# Substitutions in a minibinder against a Balneolaceae glutaredoxin domain-containing protein

The target is a glutaredoxin domain-containing protein from Balneolaceae.

Target sequence: MKYLDNVRTEINATLIIYCKEWCHYLHELVNLLREKQQSFTFIDLRFDTQKAKELISELGNPLILPVLSFDGIYHEKPPISRVANILKRIPLEETN

Starting binder: SNMSPNAAYVQRATKSVIQKAKTFKEAAEMLKKIKKGATEPEQREMLDIVIKDAEEEAKEAAN

The two are predicted to dock like this:
Amino acid sequence: MKYLDNVRTEINATLIIYCKEWCHYLHELVNLLREKQQSFTFIDLRFDTQKAKELISELGNPLILPVLSFDGIYHEKPPISRVANILKRIPLEETN
Amino acid sequence: SNMSPNAAYVQRATKSVIQKAKTFKEAAEMLKKIKKGATEPEQREMLDIVIKDAEEEAKEAAN
């Protein structure tokens, strides 16, 4: 059992939130993430045009925002009720 | 990140605000304080955009 504790205790989860504007959905999302103690990175695509081009190439134009990236899987504006399931199904390690 | 230094600064500030503020009104107030300390014109322009977002959402919540 080498290094499993280090891998399982990584603080920076791979959740990234991409948006172009603040909205009610984003605030509800952040509240849910705070409740779940889920860390995230927030990127405003108005200020990162290279990332915006990459997302359009992957997902199509126009983007349906916010886009959530979890473990490299993109979700275009998932219902808030689905986000908790996304977080449970994406991590490689299971919660005990 | 692949952002300019000014964009990176605004992104860090914006992330901190969205994680701490309980309301969009509070978020706008926090961003305005950050803008008061920002001397770079590009940073101030970017902060104005985010402040406008927060203020518009605060008006929607008040209705």

All structures and binding outcomes here are computational predictions, not experimental measurements.

## Mutant 1

Binder helix 1 takes two substitutions: valine 10 to isoleucine and isoleucine 18 to leucine. Val10 touches target Phe47, while Ile18 rests against target Trp22, Leu26 and Val30.

The modelled interface improves, and this mutant becomes the parent, the design on which further substitutions are made. Ile10 still meets Phe47. Leu18 keeps the old partners and adds target Phe40, Phe42 and a backbone hydrogen bond to Arg34. Broader hydrophobic coverage may explain the gain, though neither substitution is isolated.

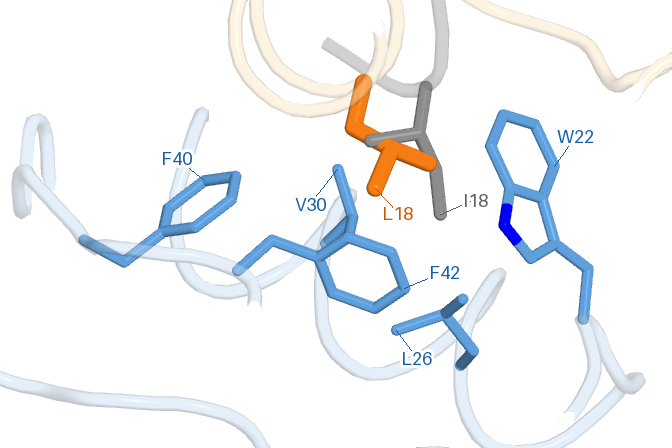
Isoleucine 18 (gray) to leucine (orange), with target Trp22, Leu26, Val30, Phe40 and Phe42 in blue. In every panel, a dashed line is a polar contact in that particular model; the discussion ignores those that don't recur across predictions.

## Mutant 2

Valine 50 to leucine alters a helix 3 residue that contacts target Trp22 and Phe47.

The calculation strongly disfavors it, finding no reliable binding arrangement. The space beside these aromatic rings may be too tight for a longer side chain.

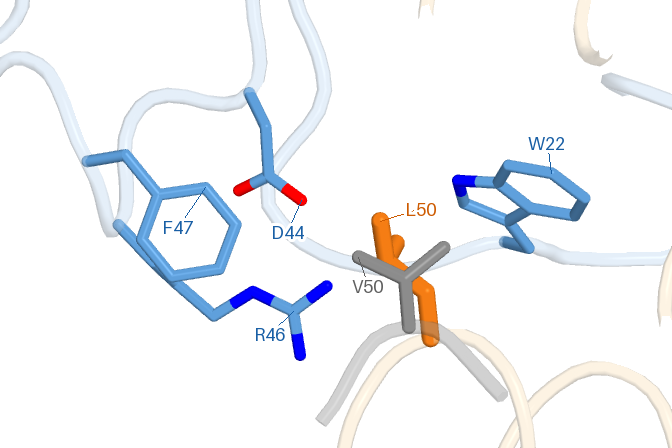
Valine 50 to leucine, overlaid on the parent's pose, with target Trp22, Arg46 and Phe47.

## Mutant 3

Alanine 21 to glutamate accompanies alanine 27 to valine. The loop backbone at Ala21 hydrogen-bonds to target Arg34; Ala27, in helix 2, touches target Trp22.

A large predicted loss follows, and the binder cannot be placed with confidence. Valine may crowd Trp22, or glutamate may unsettle the loop.

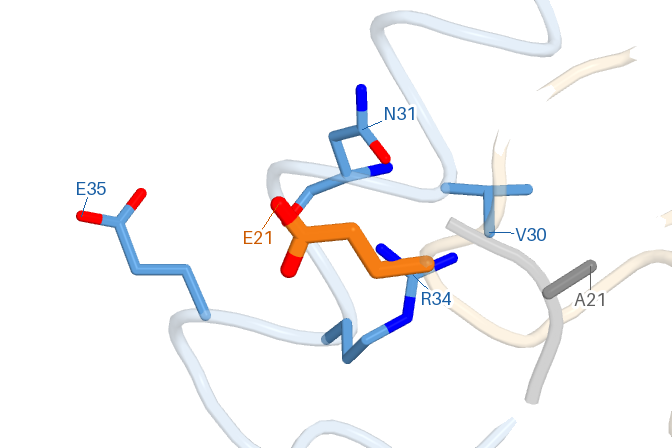
Alanine 21 to glutamate, overlaid on the parent's pose, with target Arg34 and Glu35.

## Mutant 4

The substitutions are phenylalanine 24 to isoleucine and glutamate 57 to tyrosine. Phe24, in helix 2, contacts target Trp22, Leu26 and His27. Glu57, in helix 3, touches target Trp22 and Cys23 and hydrogen-bonds to the His24 backbone.

Predicted affinity is lower. Ile24 reaches only His27, while Tyr57 lies against Trp22, Cys23 and His24 without that hydrogen bond. Either loss could contribute.

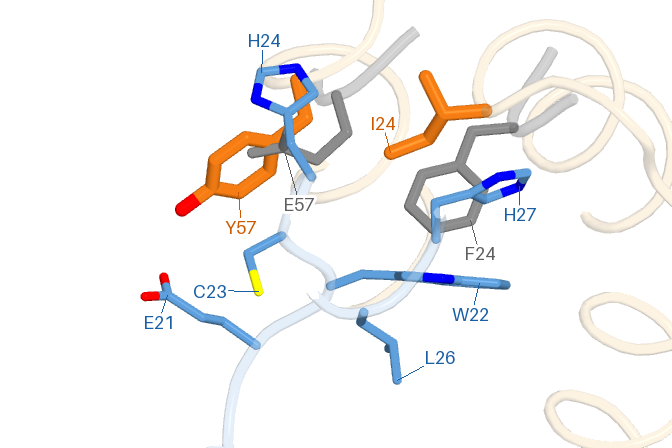
Phenylalanine 24 to isoleucine and glutamate 57 to tyrosine, with target Trp22, Cys23, His24 and His27.

## Mutant 5

Phenylalanine 24 to threonine is paired with valine 50 to methionine. Both original residues touch target Trp22, with Phe24 also meeting Leu26 and His27, and Val50 meeting Phe47.

The modelled interface deteriorates sharply, leaving no dependable pose. Removing an aromatic ring and lengthening position 50 could each spoil the fit around Trp22.

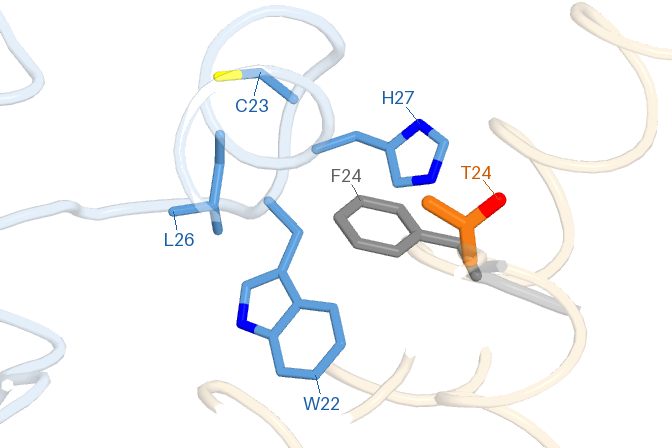
Phenylalanine 24 to threonine, overlaid on the parent's pose, with target Trp22, Leu26 and His27.

## Mutant 6

Glutamate 57 to tyrosine now appears alone, at the contact with target Trp22, Cys23 and the His24 backbone.

It is predicted to be harmful. Tyrosine keeps the packing but hydrogen-bonds to the backbone of Trp22 instead, and binder Asp53 loses contact with target Glu21. Flexible glutamate probably suits this edge better than a bulky ring.

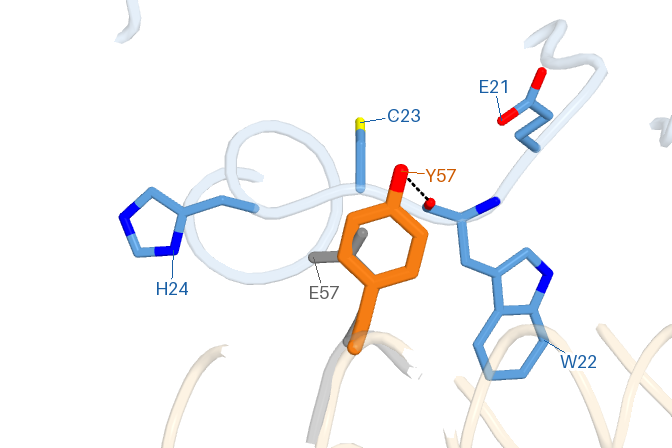
Glutamate 57 to tyrosine, with target Glu21, Trp22, Cys23 and His24.

## Mutant 7

Methionine 3 to valine joins methionine 46 to phenylalanine. Met3, in a loop, grazes target Asp48; Met46, in helix 3, lies against target Phe47.

Predicted affinity is much lower. No trustworthy complex emerges, so contacts cannot show which substitution is responsible.

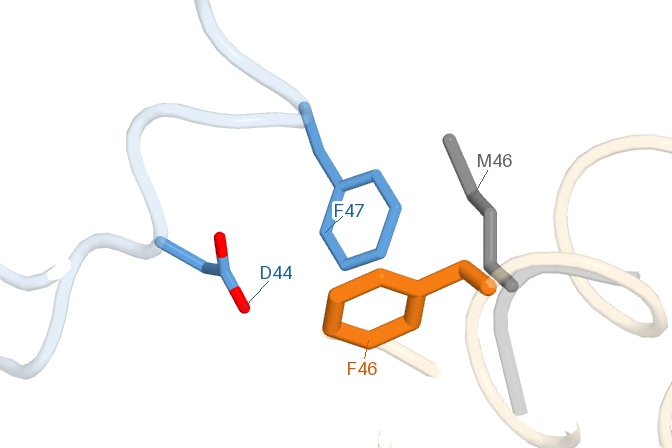
Methionine 46 to phenylalanine, overlaid on the parent's pose, with target Asp44 and Phe47.

## Mutant 8

Methionine 46 to phenylalanine is made alone, at the same contact with target Phe47.

Again the predicted loss is large and the placement uncertain, so this substitution could account for the previous result. A rigid ring may be unable to settle against Phe47 as pliable methionine does.

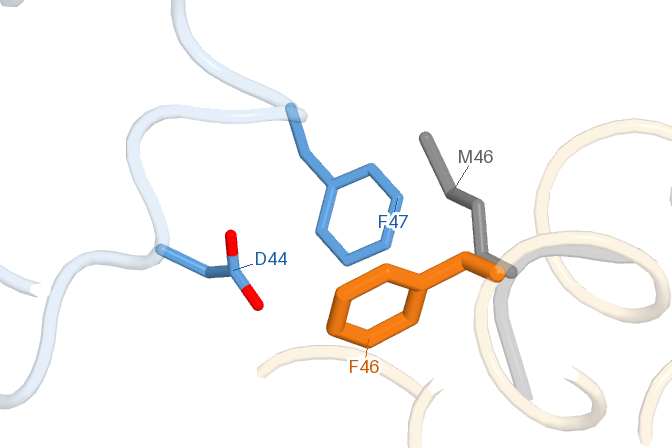
Methionine 46 to phenylalanine, overlaid on the parent's pose, beside target Asp44 and Phe47.

## Mutant 9

This mutant combines glutamine 11 to tryptophan with methionine 46 to isoleucine. Gln11, in helix 1, brushes the target strand at Thr41, Phe42 and Ile43, while Met46 meets target Phe47.

The pair is strongly disfavored by the calculation and yields no convincing pose. Tryptophan may be too large beside the strand, or branched isoleucine may fit Phe47 poorly.

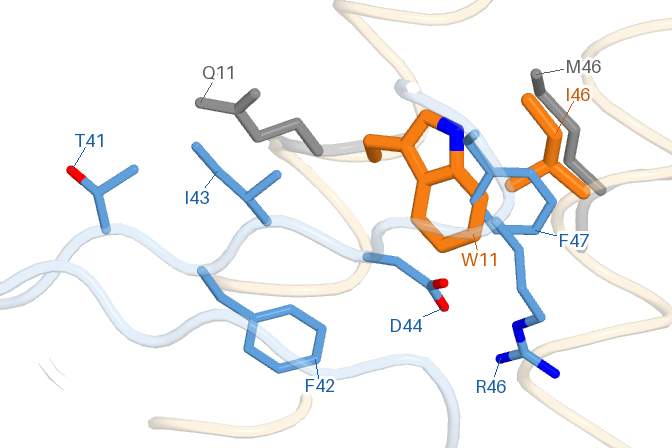
Glutamine 11 to tryptophan and methionine 46 to isoleucine, overlaid on the parent's pose, with target Thr41, Phe42, Ile43 and Phe47.

## Mutant 10

Aspartate 53 to leucine changes helix 3. Asp53 touches target Glu21 and Trp22, hydrogen-bonds to the Trp22 backbone and forms a salt bridge with target Arg46.

The substitution is predicted to be very harmful, with no reliable docking. Leucine's side chain can supply neither polar interaction, which likely removes an anchor.

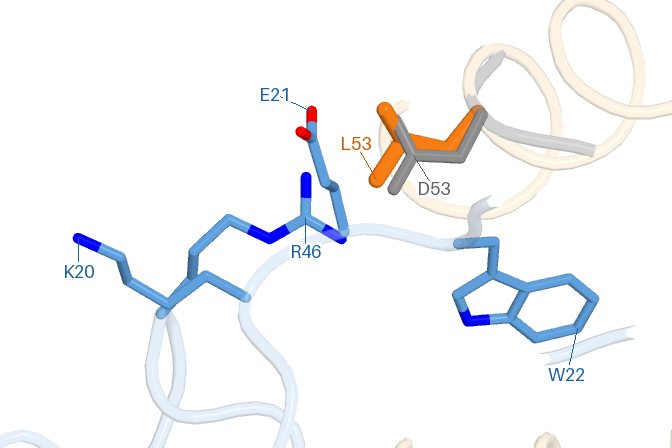
Aspartate 53 to leucine, overlaid on the parent's pose, with target Glu21, Trp22 and Arg46.

## Mutant 11

Leucine 18 to glutamate comes with alanine 27 to valine. Leu18 covers the target's hydrophobic patch of Trp22, Leu26, Val30, Phe40 and Phe42; Ala27 adjoins Trp22.

Predicted affinity falls steeply, and the binding geometry is unresolved. Burying a charge in that patch is probably costly, although Val27, shared with mutant 3, may also interfere.

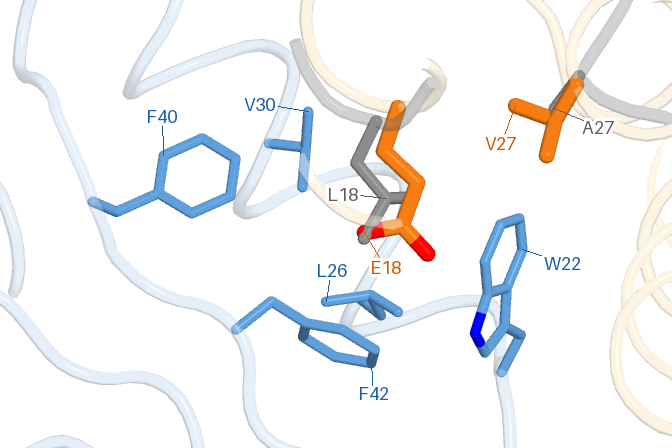
Leucine 18 to glutamate and alanine 27 to valine, overlaid on the parent's pose, with target Trp22, Leu26, Val30 and Phe42.

## Mutant 12

Leucine 18 to serine and alanine 21 to tryptophan alter the residue covering that patch and the one whose backbone bonds to target Arg34.

The calculation heavily disfavors the pair and cannot position the binder reliably. Small, polar serine would leave the patch poorly covered, and tryptophan may crowd the binder's loop.

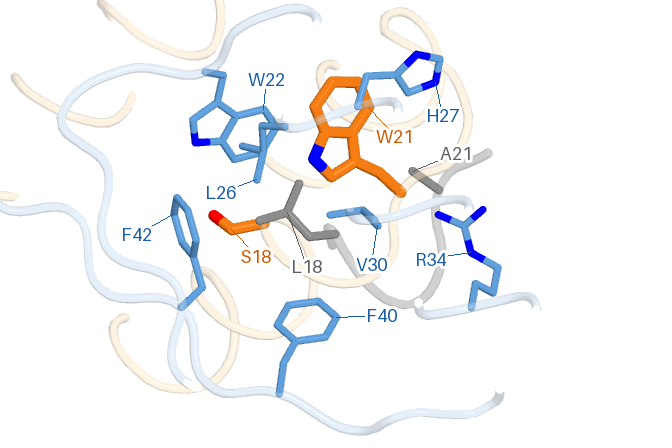
Leucine 18 to serine and alanine 21 to tryptophan, overlaid on the parent's pose, with target Trp22, Val30, Arg34 and Phe40.

## Mutant 13

Phenylalanine 24 to isoleucine, alone this time, replaces the ring touching target Trp22, Leu26 and His27.

The modelled interface deteriorates. Ile24 retains only His27, and the added contacts of binder Gln11 with target Ile43 and Asp44 apparently do not make up for the ring's reach.

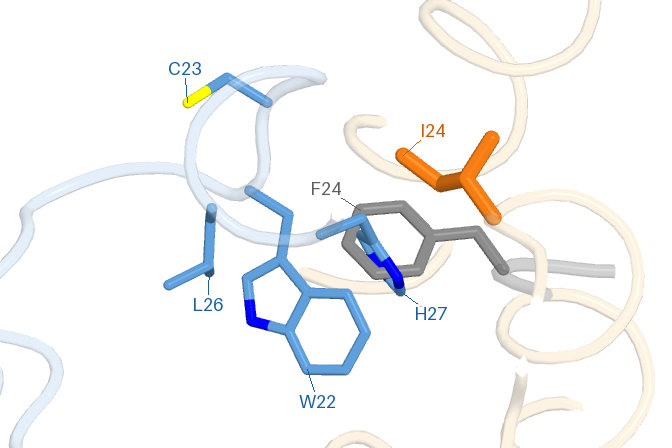
Phenylalanine 24 to isoleucine, with target Trp22, Cys23, Leu26 and His27.

## Mutant 14

The parent, still mutant 1, receives lysine 15 to tyrosine in helix 1. Lys15 only skims target Phe40 and Thr41.

The result is a predicted gain, and this becomes the parent. Tyr15 rests against Phe40, and binder Glu57 gains packing and a hydrogen bond with target His24. These additions may outweigh losses elsewhere, including the contact of binder Leu18 with target Leu26.

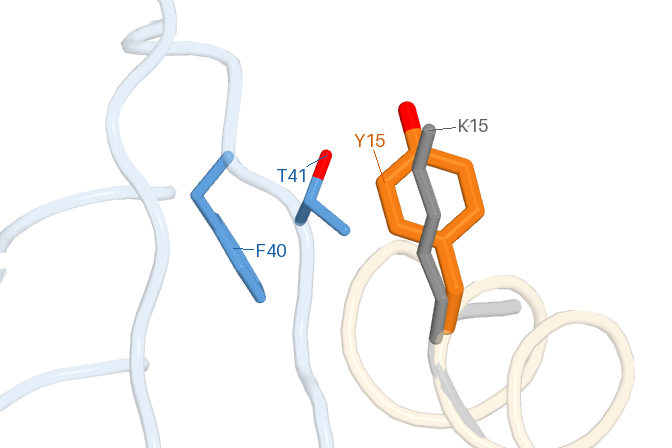
Lysine 15 to tyrosine, with target Phe40 and Thr41.

## Mutant 15

Isoleucine 10 to valine, a reversion, is combined with tyrosine 15 to glutamine. Ile10 touches target Phe47, and Tyr15 touches target Phe40.

The pair is favored by the calculation and carried forward. Val10 keeps Phe47, while Gln15 lies along target Thr41 and Phe42 and hydrogen-bonds to the Phe42 backbone. Binder Gln11 gains a bond to the target's Asp44 backbone, though binder Thr14 loses its packing. Bonding to the strand plausibly helps, but the two substitutions are not separated.

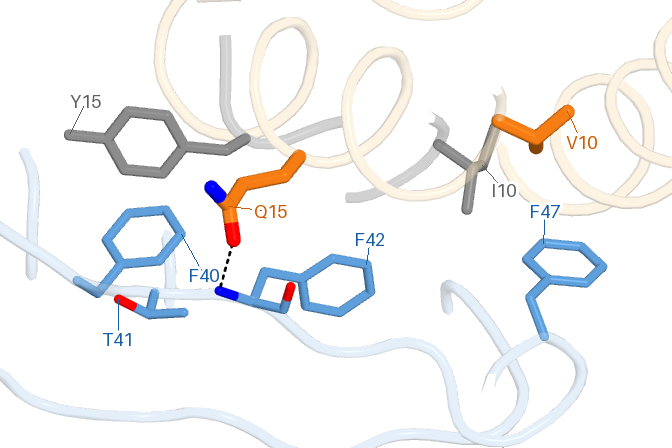
Isoleucine 10 to valine and tyrosine 15 to glutamine, with target Phe40, Thr41, Phe42 and Phe47.

## Mutant 16

Leucine 18 to isoleucine, another reversion, accompanies methionine 46 to tyrosine. Leu18 covers the target's hydrophobic patch, and Met46 touches target Phe47.

Predicted affinity is far lower, so the parent stays. Both new residues keep the same partners, so their own contacts do not explain the drop. Binder Glu57 loses hydrogen bonds to target His24 and His27, perhaps because a ring at position 46 shifts helix 3, though Ile18 may contribute.

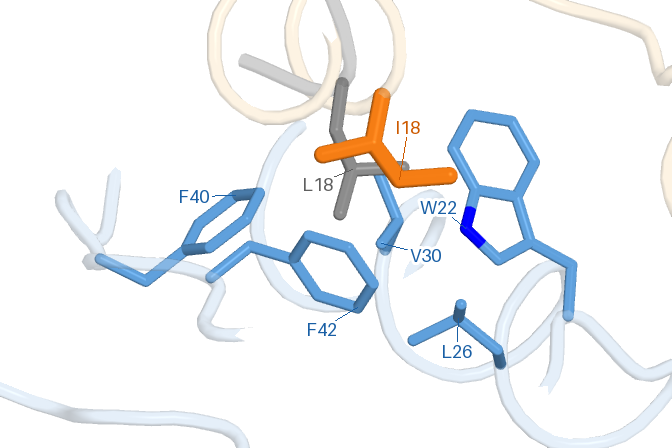
Leucine 18 to isoleucine, with target Trp22, Leu26, Val30, Phe40 and Phe42.

## The resulting design and the target's preferences

Mutant 15 is the best design, with a large predicted gain over the start. Its net substitutions are lysine 15 to glutamine and isoleucine 18 to leucine.

Final binder: SNMSPNAAYVQRATQSVLQKAKTFKEAAEMLKKIKKGATEPEQREMLDIVIKDAEEEAKEAAN

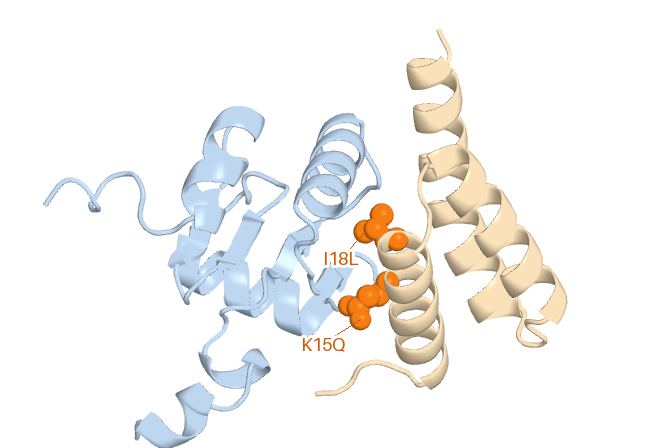
The final complex, with the target pale blue, the binder pale orange and side chains that differ from the start as orange spheres.

The predictions favor a binder that fits closely around target Trp22 and Phe47. On the binder, that means leucine at 18 to span the hydrophobic patch, aromatic phenylalanine at 24, compact valine at 50 and flexible methionine at 46. Either valine or isoleucine at 10 reaches Phe47.

Around this core, the models favor polar anchors: glutamines at 11 and 15 bonding to the target strand's backbone, aspartate at 53 pairing with target Arg46, and glutamate at 57 reaching target His24 and His27.

The calculations argue against lengthening position 50, placing rings at 46 or 57, removing the ring at 24 or making 53 hydrophobic. Polar residues at 18 and larger ones at 11, 21 or 27 also look unfavorable, although that evidence comes only from paired substitutions.